The target is 3-dehydroquinate dehydratase from a Myxococcales bacterium.

Target sequence: MKIAVLNGPNLNLLGQREPELYGTTTLVDIEQQMQTLAEALRVELTFGQYNGEGELVTALQAADRVDGVILNAAAYTHTSIALRDAVLAIRPPVWGVHLTDPSTREDFRRIDYLADVVFNQTVGRGPEGYLVALQSLIQTLRTEG

Starting antibody Fv, with heavy (H:) and light (L:) chains each numbered sequentially: VH: EVQLVESGGGLIQPGGSLRLSCAASGLTGDLPFMHWVRQAPGKGLEWVSVLISDKDTYYADSVKGRFTISRNNSKNTLYLQMNSLRAEDTAIYYCARQEDFTIDSWGQGTLVTVSS VL: DIQMTQSPSSVSASVGDRVTITCRASQGINKNLAWYQQKPGKAPQLLIYAASKLQSGVPPRFSGSGSGTDFTLTITSLQPEDFASYYCQQYYSPTVRTFGGGTKVEIK

Modelled complex:
Amino acid sequence: MKIAVLNGPNLNLLGQREPELYGTTTLVDIEQQMQTLAEALRVELTFGQYNGEGELVTALQAADRVDGVILNAAAYTHTSIALRDAVLAIRPPVWGVHLTDPSTREDFRRIDYLADVVFNQTVGRGPEGYLVALQSLIQTLRTEG
Amino acid sequence: EVQLVESGGGLIQPGGSLRLSCAASGLTGDLPFMHWVRQAPGKGLEWVSVLISDKDTYYADSVKGRFTISRNNSKNTLYLQMNSLRAEDTAIYYCARQEDFTIDSWGQGTLVTVSS
Amino acid sequence: DIQMTQSPSSVSASVGDRVTITCRASQGINKNLAWYQQKPGKAPQLLIYAASKLQSGVPPRFSGSGSGTDFTLTITSLQPEDFASYYCQQYYSPTVRTFGGGTKVEIK
Repeated sequence: MKIAVLNGPNLNLLGQREPELYGTTTLVDIEQQMQTLAEALRVELTFGQYNGEGELVTALQAADRVDGVILNAAAYTHTSIALRDAVLAIRPPVWGVHLTDPSTREDFRRIDYLADVVFNQTVGRGPEGYLVALQSLIQTLRTEG
Repeated sequence: EVQLVESGGGLIQPGGSLRLSCAASGLTGDLPFMHWVRQAPGKGLEWVSVLISDKDTYYADSVKGRFTISRNNSKNTLYLQMNSLRAEDTAIYYCARQEDFTIDSWGQGTLVTVSS
Repeated sequence: DIQMTQSPSSVSASVGDRVTITCRASQGINKNLAWYQQKPGKAPQLLIYAASKLQSGVPPRFSGSGSGTDFTLTITSLQPEDFASYYCQQYYSPTVRTFGGGTKVEIK
């Protein structure tokens, strides 16, 4: 079983940027925790982080042959029809991740172009949200595939 | 078939320390996803701890800072080091193994009594 | 932590009765819920996983349903071996588990 983990813009700055909002956990820390969990569950992971919308679209397209996708689209969640269309174009289920709850932040973050096209999503759990998403996606693939 | 046998339970005074052992058989390789679950006499089940790997261990709030889960893979043995024991830690302690997402193999338990 | 509220705490029933046990999570847990059966003096046994999937060897008179916060275990025709305690357990987070308080099913 192969799962692609795709991260959108600025997530390479986790652990430095806005520690009161996002904490001090880095993207590398998250990837290490996810890798440990995946190995214990006998799943292969790939990781990618992209600041460009087109790069993230292309990464989604390249994931068409994996078994599942975990996507934190970051700011593009609120702006990108291109990502929405890419999610619709690929076969694997896409599980969305949001580190914070957008409803508690700026009003312009309430628009979510991906919510109705992703298979499911995990919201407002910080870095743990990736682990919750990974376990839940693997269970779905093993029990509903 | 996986078999789990707990040992090391007994009577201990409040503030004392005790180490539980769980011998695992019928397994090959490392022991990911090992749990401790306890049950006070006449009460329900309470999750205590999980070891996903040697570096990834997690604890219930009621035992965090006092209990440490560990393993010795060469002996196929799981441990629970319990420090600063309290009367409310009195329970049968089960060693348990998770396959995939849920706990599916249990030992028969070992009794820990914390009493003066 | 995710709290699991289980009800009733006990039920008296006769062989052949339909028994329903409920479990409520303090937050949404998708389908990440298990049911365990524990007979007196024995270790628990996994009964149901993923809210509704029967573990191998579990009789079809057992069923589970629910998603999100509200879950139900049903025994459609109670048998003598079903007099036991039943526990729900969330596994929504891979790093923390929480059991419900339990339901004791007793002979009426």

Every structure and binding outcome here is a computed prediction, and nothing has been measured.

What does H:D100->E + L:Y91->H do to the starting design?

Predicted binding is weaker, and the antibody adopts a different pose. H:D100 forms salt bridges with target R42 and R142, while L:Y91 hydrogen-bonds to target Q135 and Q139. In the variant, H:E100 lies against target K2 and V66, and L:H91 has no lasting contact. Either mutation could be responsible.

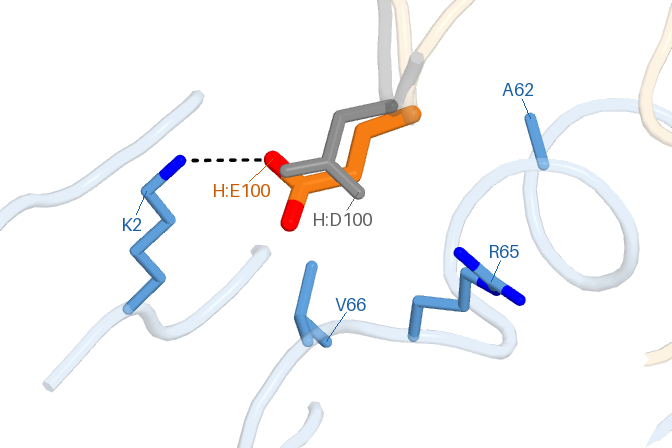
H:D100->E near K2, A62, R65 and V66, with the old binder laid onto the new pose, the old side chain gray, the new one orange and target residues blue. These views use one predicted model apiece and draw its polar contacts as dashes; the text counts only contacts that most of the models share.

How does H:E99->D + L:R97->Q fare?

This variant is more likely to bind, by the model, and becomes the parent sequence. H:D99 grazes target R42, where the glutamate had no steady contact, and L:Q97 gives up a faint touch on target Q135. Nearby, H:P32 settles against target A40, and L:Y92 loses its backbone hydrogen bond to Q135. Removing a positive charge may suit this arginine-bearing surface, but neither mutation is tested alone.

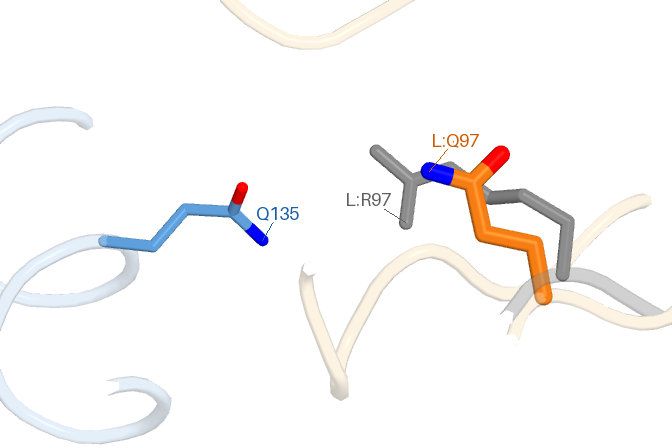
L:R97->Q beside target Q135.

What happens with L:P94->V?

Predicted binding is about the same, so the parent sequence stays. The proline rests on target L37, L131, V132 and Q135. Valine keeps all but V132 and adds a backbone hydrogen bond to target E128, suggesting that another small nonpolar residue can serve this largely hydrophobic patch.

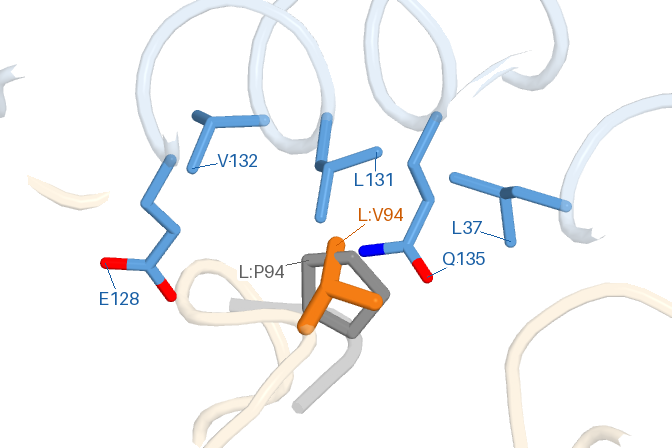
L:P94->V among target L37, E128, L131, V132 and Q135.

And H:D56->H + L:Y92->R?

The pair is computed to be highly unfavorable and is dropped. In the parent sequence, H:D56 hydrogen-bonds to target T36, and L:Y92 lies against target R125 and V132. The variant has no reliable pose. An arginine beside R125 could be repelled, though the histidine may also contribute.

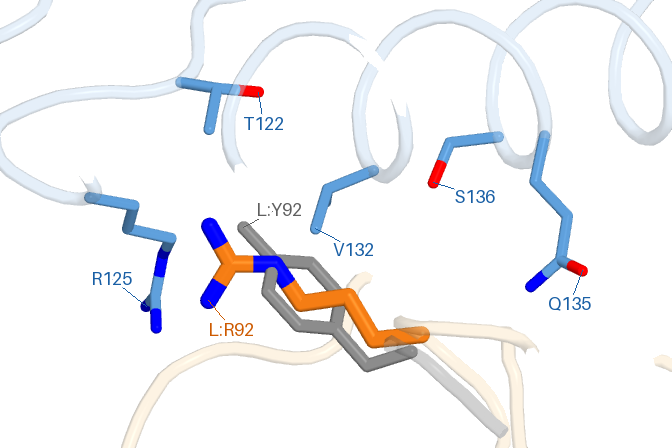
L:Y92->R laid onto the earlier pose, near target T122, R125, V132, Q135 and S136.

What is the effect of L:P94->K?

Predicted binding is much weaker, and the model cannot place the antibody with confidence. Lysine would bring a long, charged side chain to target L37, L131 and V132, which probably cannot compensate for burying it. The proline stays.

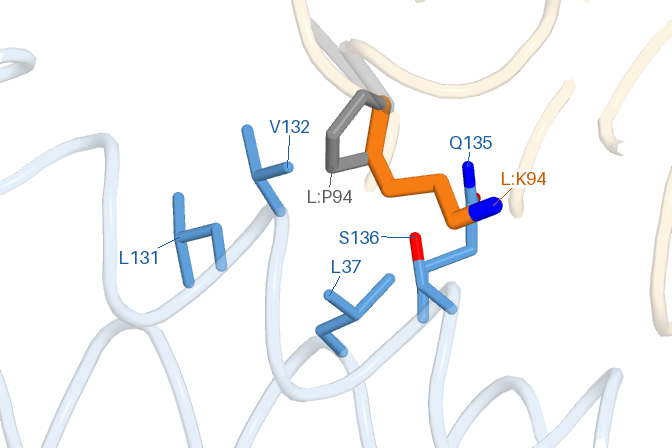
L:P94->K laid onto the earlier pose, near target L37, L131, V132, Q135 and S136.

Does the framework mutation L:Y49->H matter?

It leaves the variant about as likely to bind, by the model, and is not kept. The tyrosine only brushes target T143, and histidine makes no steady contact. The salt bridge from L:K31 to target E144 and the packing of L:A50 on target Q139 also disappear, so both look dispensable.

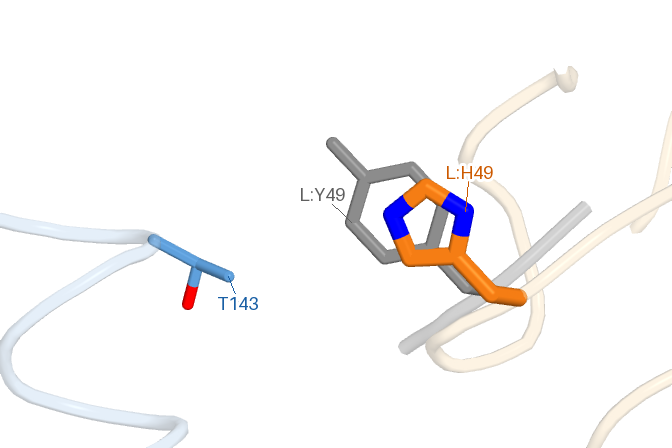
L:Y49->H beside target T143.

How does the model treat H:S53->I?

The variant is far less likely to bind, by the model, and is discarded. Serine sits lightly against target T36, whereas isoleucine meets target Q61 in a different pose. A branched, nonpolar side chain may fit poorly at the original site.

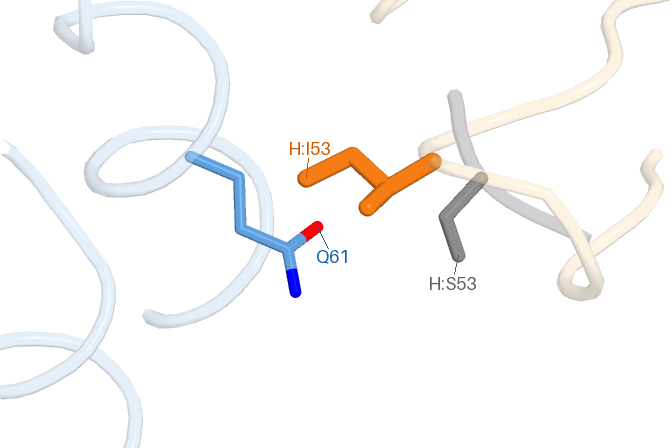
H:S53->I near target Q61, with the old binder laid onto the new pose.

What about L:N30->I?

Predicted binding hardly changes, and the parent sequence stands. Both side chains lean on target W95, so extra hydrophobicity seems to add little here. H:D100 gains contact with target L41, while the L:K31 salt bridge and L:A50 packing are again lost.

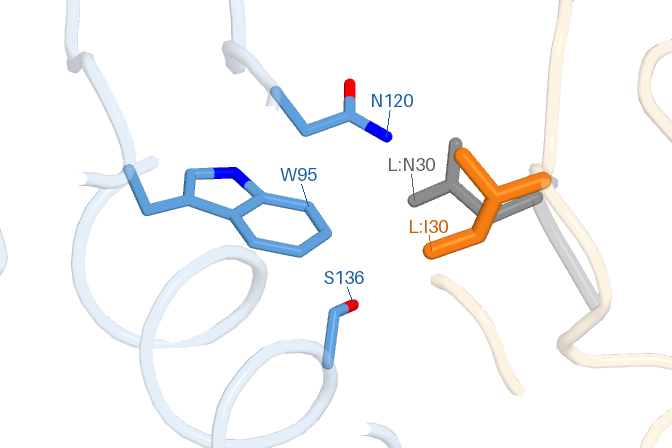
L:N30->I near target W95, N120 and S136.

What follows from H:F33->L?

The mutation is computed to be favorable and joins the parent sequence. Phenylalanine covers target L37, A40 and L41. Leucine reaches only A40, but H:I52 now packs against L37. The smaller side chain may let its neighbor sit closer to the helix while keeping the patch nonpolar.

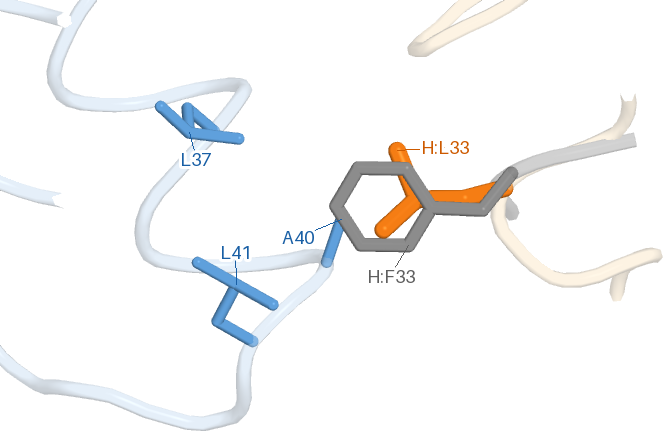
H:F33->L facing target L37, A40 and L41.

How does H:D100->Y + H:F101->Y compare with this parent sequence?

Predicted binding is far weaker, with no trustworthy pose, so neither is kept. The first mutation removes the charge that pairs with target R42 and R142. The second adds a hydroxyl to a ring nestled among target L41, Q135, I138, Q139 and R142. Either could plausibly disrupt the interface.

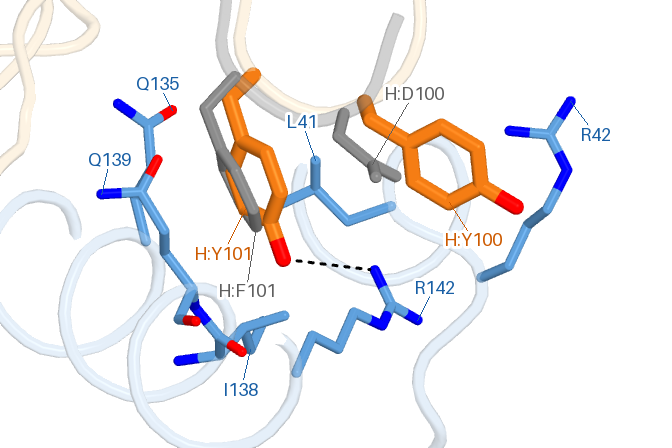
H:D100->Y + H:F101->Y near target L41, R42, Q135, I138, Q139 and R142.

What does L:Y92->K do?

It is computed to be strongly unfavorable, yields no dependable pose and is set aside. Tyrosine offers a broad, neutral face to target R125 and V132. Lysine removes that face and brings positive charge near R125, as arginine did earlier, and this time no other mutation shares the blame.

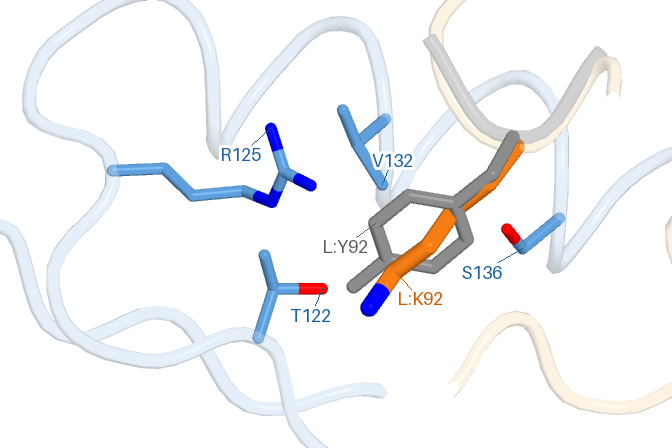
L:Y92->K near target T122, R125, V132 and S136.

Where does L:K53->N + L:P94->F lead?

The variant is less likely to bind, by the model, and is not adopted. L:N53 skims target T143 just as the lysine does. L:F94 keeps target L37 and L131 and gains a backbone hydrogen bond to E128, but loses V132 and Q135, while H:I52 slips off L37. The ring may be too bulky, although its effect is not isolated.

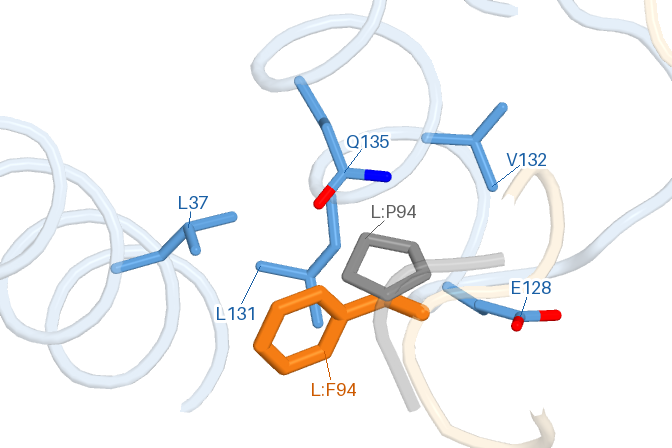
L:P94->F among target L37, E128, L131, V132 and Q135.

And L:Y92->L + L:P94->Y?

Predicted binding is much weaker, so the parent sequence is retained. L:L92 keeps target V132 but loses R125, and L:Y94 holds only L37 from the proline's patch. The light chain picks up contacts elsewhere, but H:I52 leaves target T36 and L37, and H:D56 loses its hydrogen bond to T36. Together the mutations seem to unseat the heavy chain's contact with that helix.

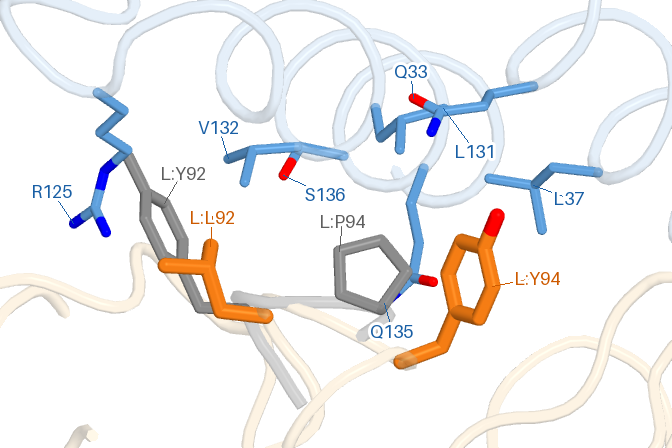
L:Y92->L + L:P94->Y near target Q33, L37, R125, L131, V132, Q135 and S136.

Does H:Y58->N change anything?

The mutation is computed to be roughly neutral and is left out. Tyrosine makes only glancing contact with target Q33 and L131, and asparagine makes none that lasts, which suggests a peripheral position. H:I52 loses target L37, while the L:K31 backbone gains a hydrogen bond to target Q139.

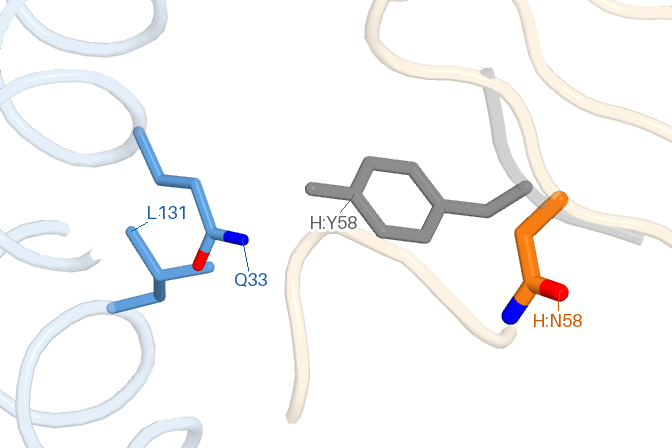
H:Y58->N near target Q33 and L131.

What comes of L:Y91->F + L:P94->I?

This variant is far less likely to bind, by the model, and is dropped. L:F91 keeps the backbone hydrogen bond to target Q135 and the packing on Q139, but lacks the hydroxyl to hydrogen-bond with Q139. L:I94 retains target L131 and Q135 but loses L37 and V132, and L:Y92 comes off R125. New light-chain contacts with target N120, Q139 and T143 apparently fail to compensate. The cost cannot be assigned to either mutation alone.

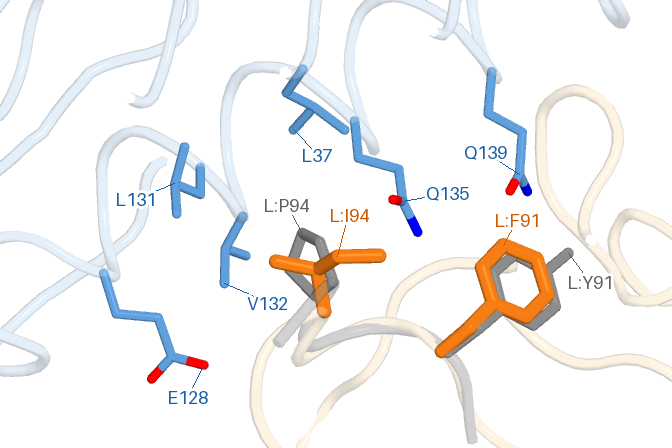
L:Y91->F + L:P94->I near target L37, E128, L131, V132, Q135 and Q139.

How does H:S53->N turn out?

Predicted binding is stronger, and the variant becomes the parent sequence. Where serine just grazes target T36, asparagine hydrogen-bonds to target E39. H:K55 also moves against T36, although H:D56 loses its hydrogen bond there. Given the isoleucine result, this position seems to favor a polar donor long enough to reach the glutamate.

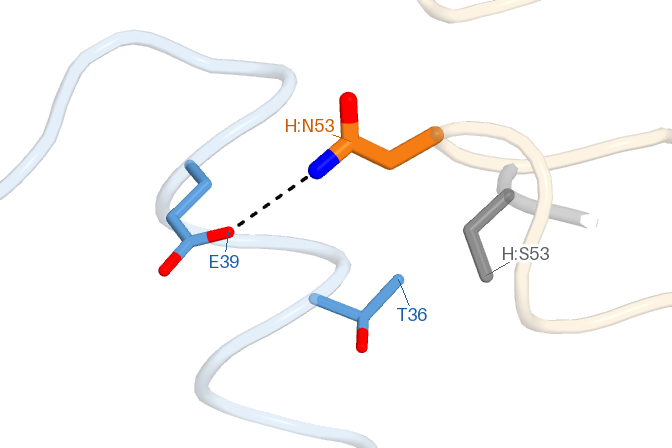
H:S53->N beside target T36 and E39.

What is the result of H:L33->D + L:A50->I?

The combination is computed to be very unfavorable, gives no credible pose and is not carried forward. Aspartate would put a charge where leucine packs against target A40, and isoleucine adds bulk where alanine lightly touches target Q139. Charge on a hydrophobic patch is a plausible cause, but crowding could matter too.

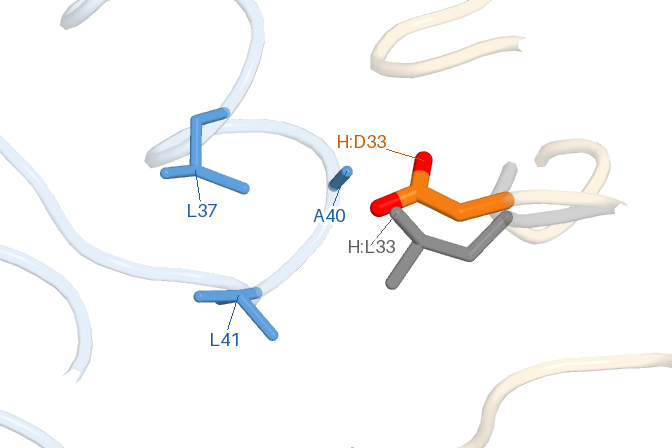
H:L33->D laid onto the earlier pose, near target L37, A40 and L41.

The best design carries H:F33->L + H:S53->N + H:E99->D + L:R97->Q. Its modelled interface is confident, and its predicted binding is far stronger than that of the starting design.

Final sequence: VH: EVQLVESGGGLIQPGGSLRLSCAASGLTGDLPLMHWVRQAPGKGLEWVSVLINDKDTYYADSVKGRFTISRNNSKNTLYLQMNSLRAEDTAIYYCARQDDFTIDSWGQGTLVTVSS VL: DIQMTQSPSSVSASVGDRVTITCRASQGINKNLAWYQQKPGKAPQLLIYAASKLQSGVPPRFSGSGSGTDFTLTITSLQPEDFASYYCQQYYSPTVQTFGGGTKVEIK

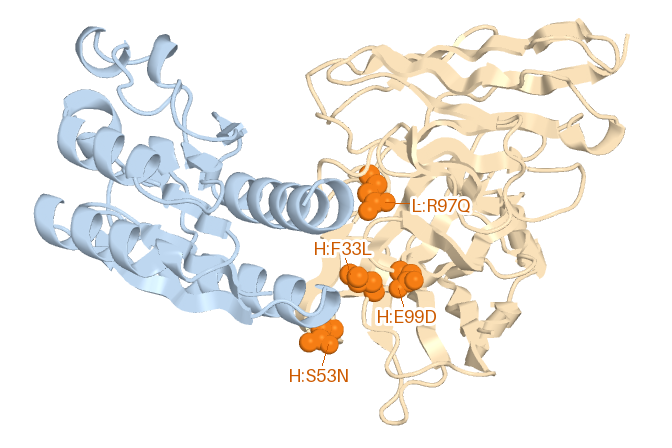
The final complex, with the target pale blue, the binder pale orange and side chains that differ from the start as orange spheres.

What, then, does this target want from a binder?

The predictions favor nonpolar packing on two helical stretches, T36 to L41 and E128 to R142, supported by well-placed polar partners. Along the first, leucine is preferred to phenylalanine at H:33, with H:P32 beside it on A40 and H:I52 on T36 and L37. Target E39 takes a hydrogen bond from H:N53 and a salt bridge from H:K55.

H:F101 spans both helices, and the acidic H:D100 pairs with R42 and R142. Both are best kept, though they are only changed alongside other mutations. The same holds for L:Y91, which bonds to Q135 and Q139. L:N32 hydrogen-bonds to S136 and Q139, and L:S93 to E128. The model favors tyrosine at L:92, against R125 and V132, and a compact proline or valine at L:94. It also favors H:D99 with L:Q97, as a pair.

The predictions argue against lysine at L:92 or L:94 and isoleucine at H:53. With less certainty, they also discourage larger residues at L:94 and an acid at H:33. The substitutions tried at L:30, L:49 and H:58 make little computed difference.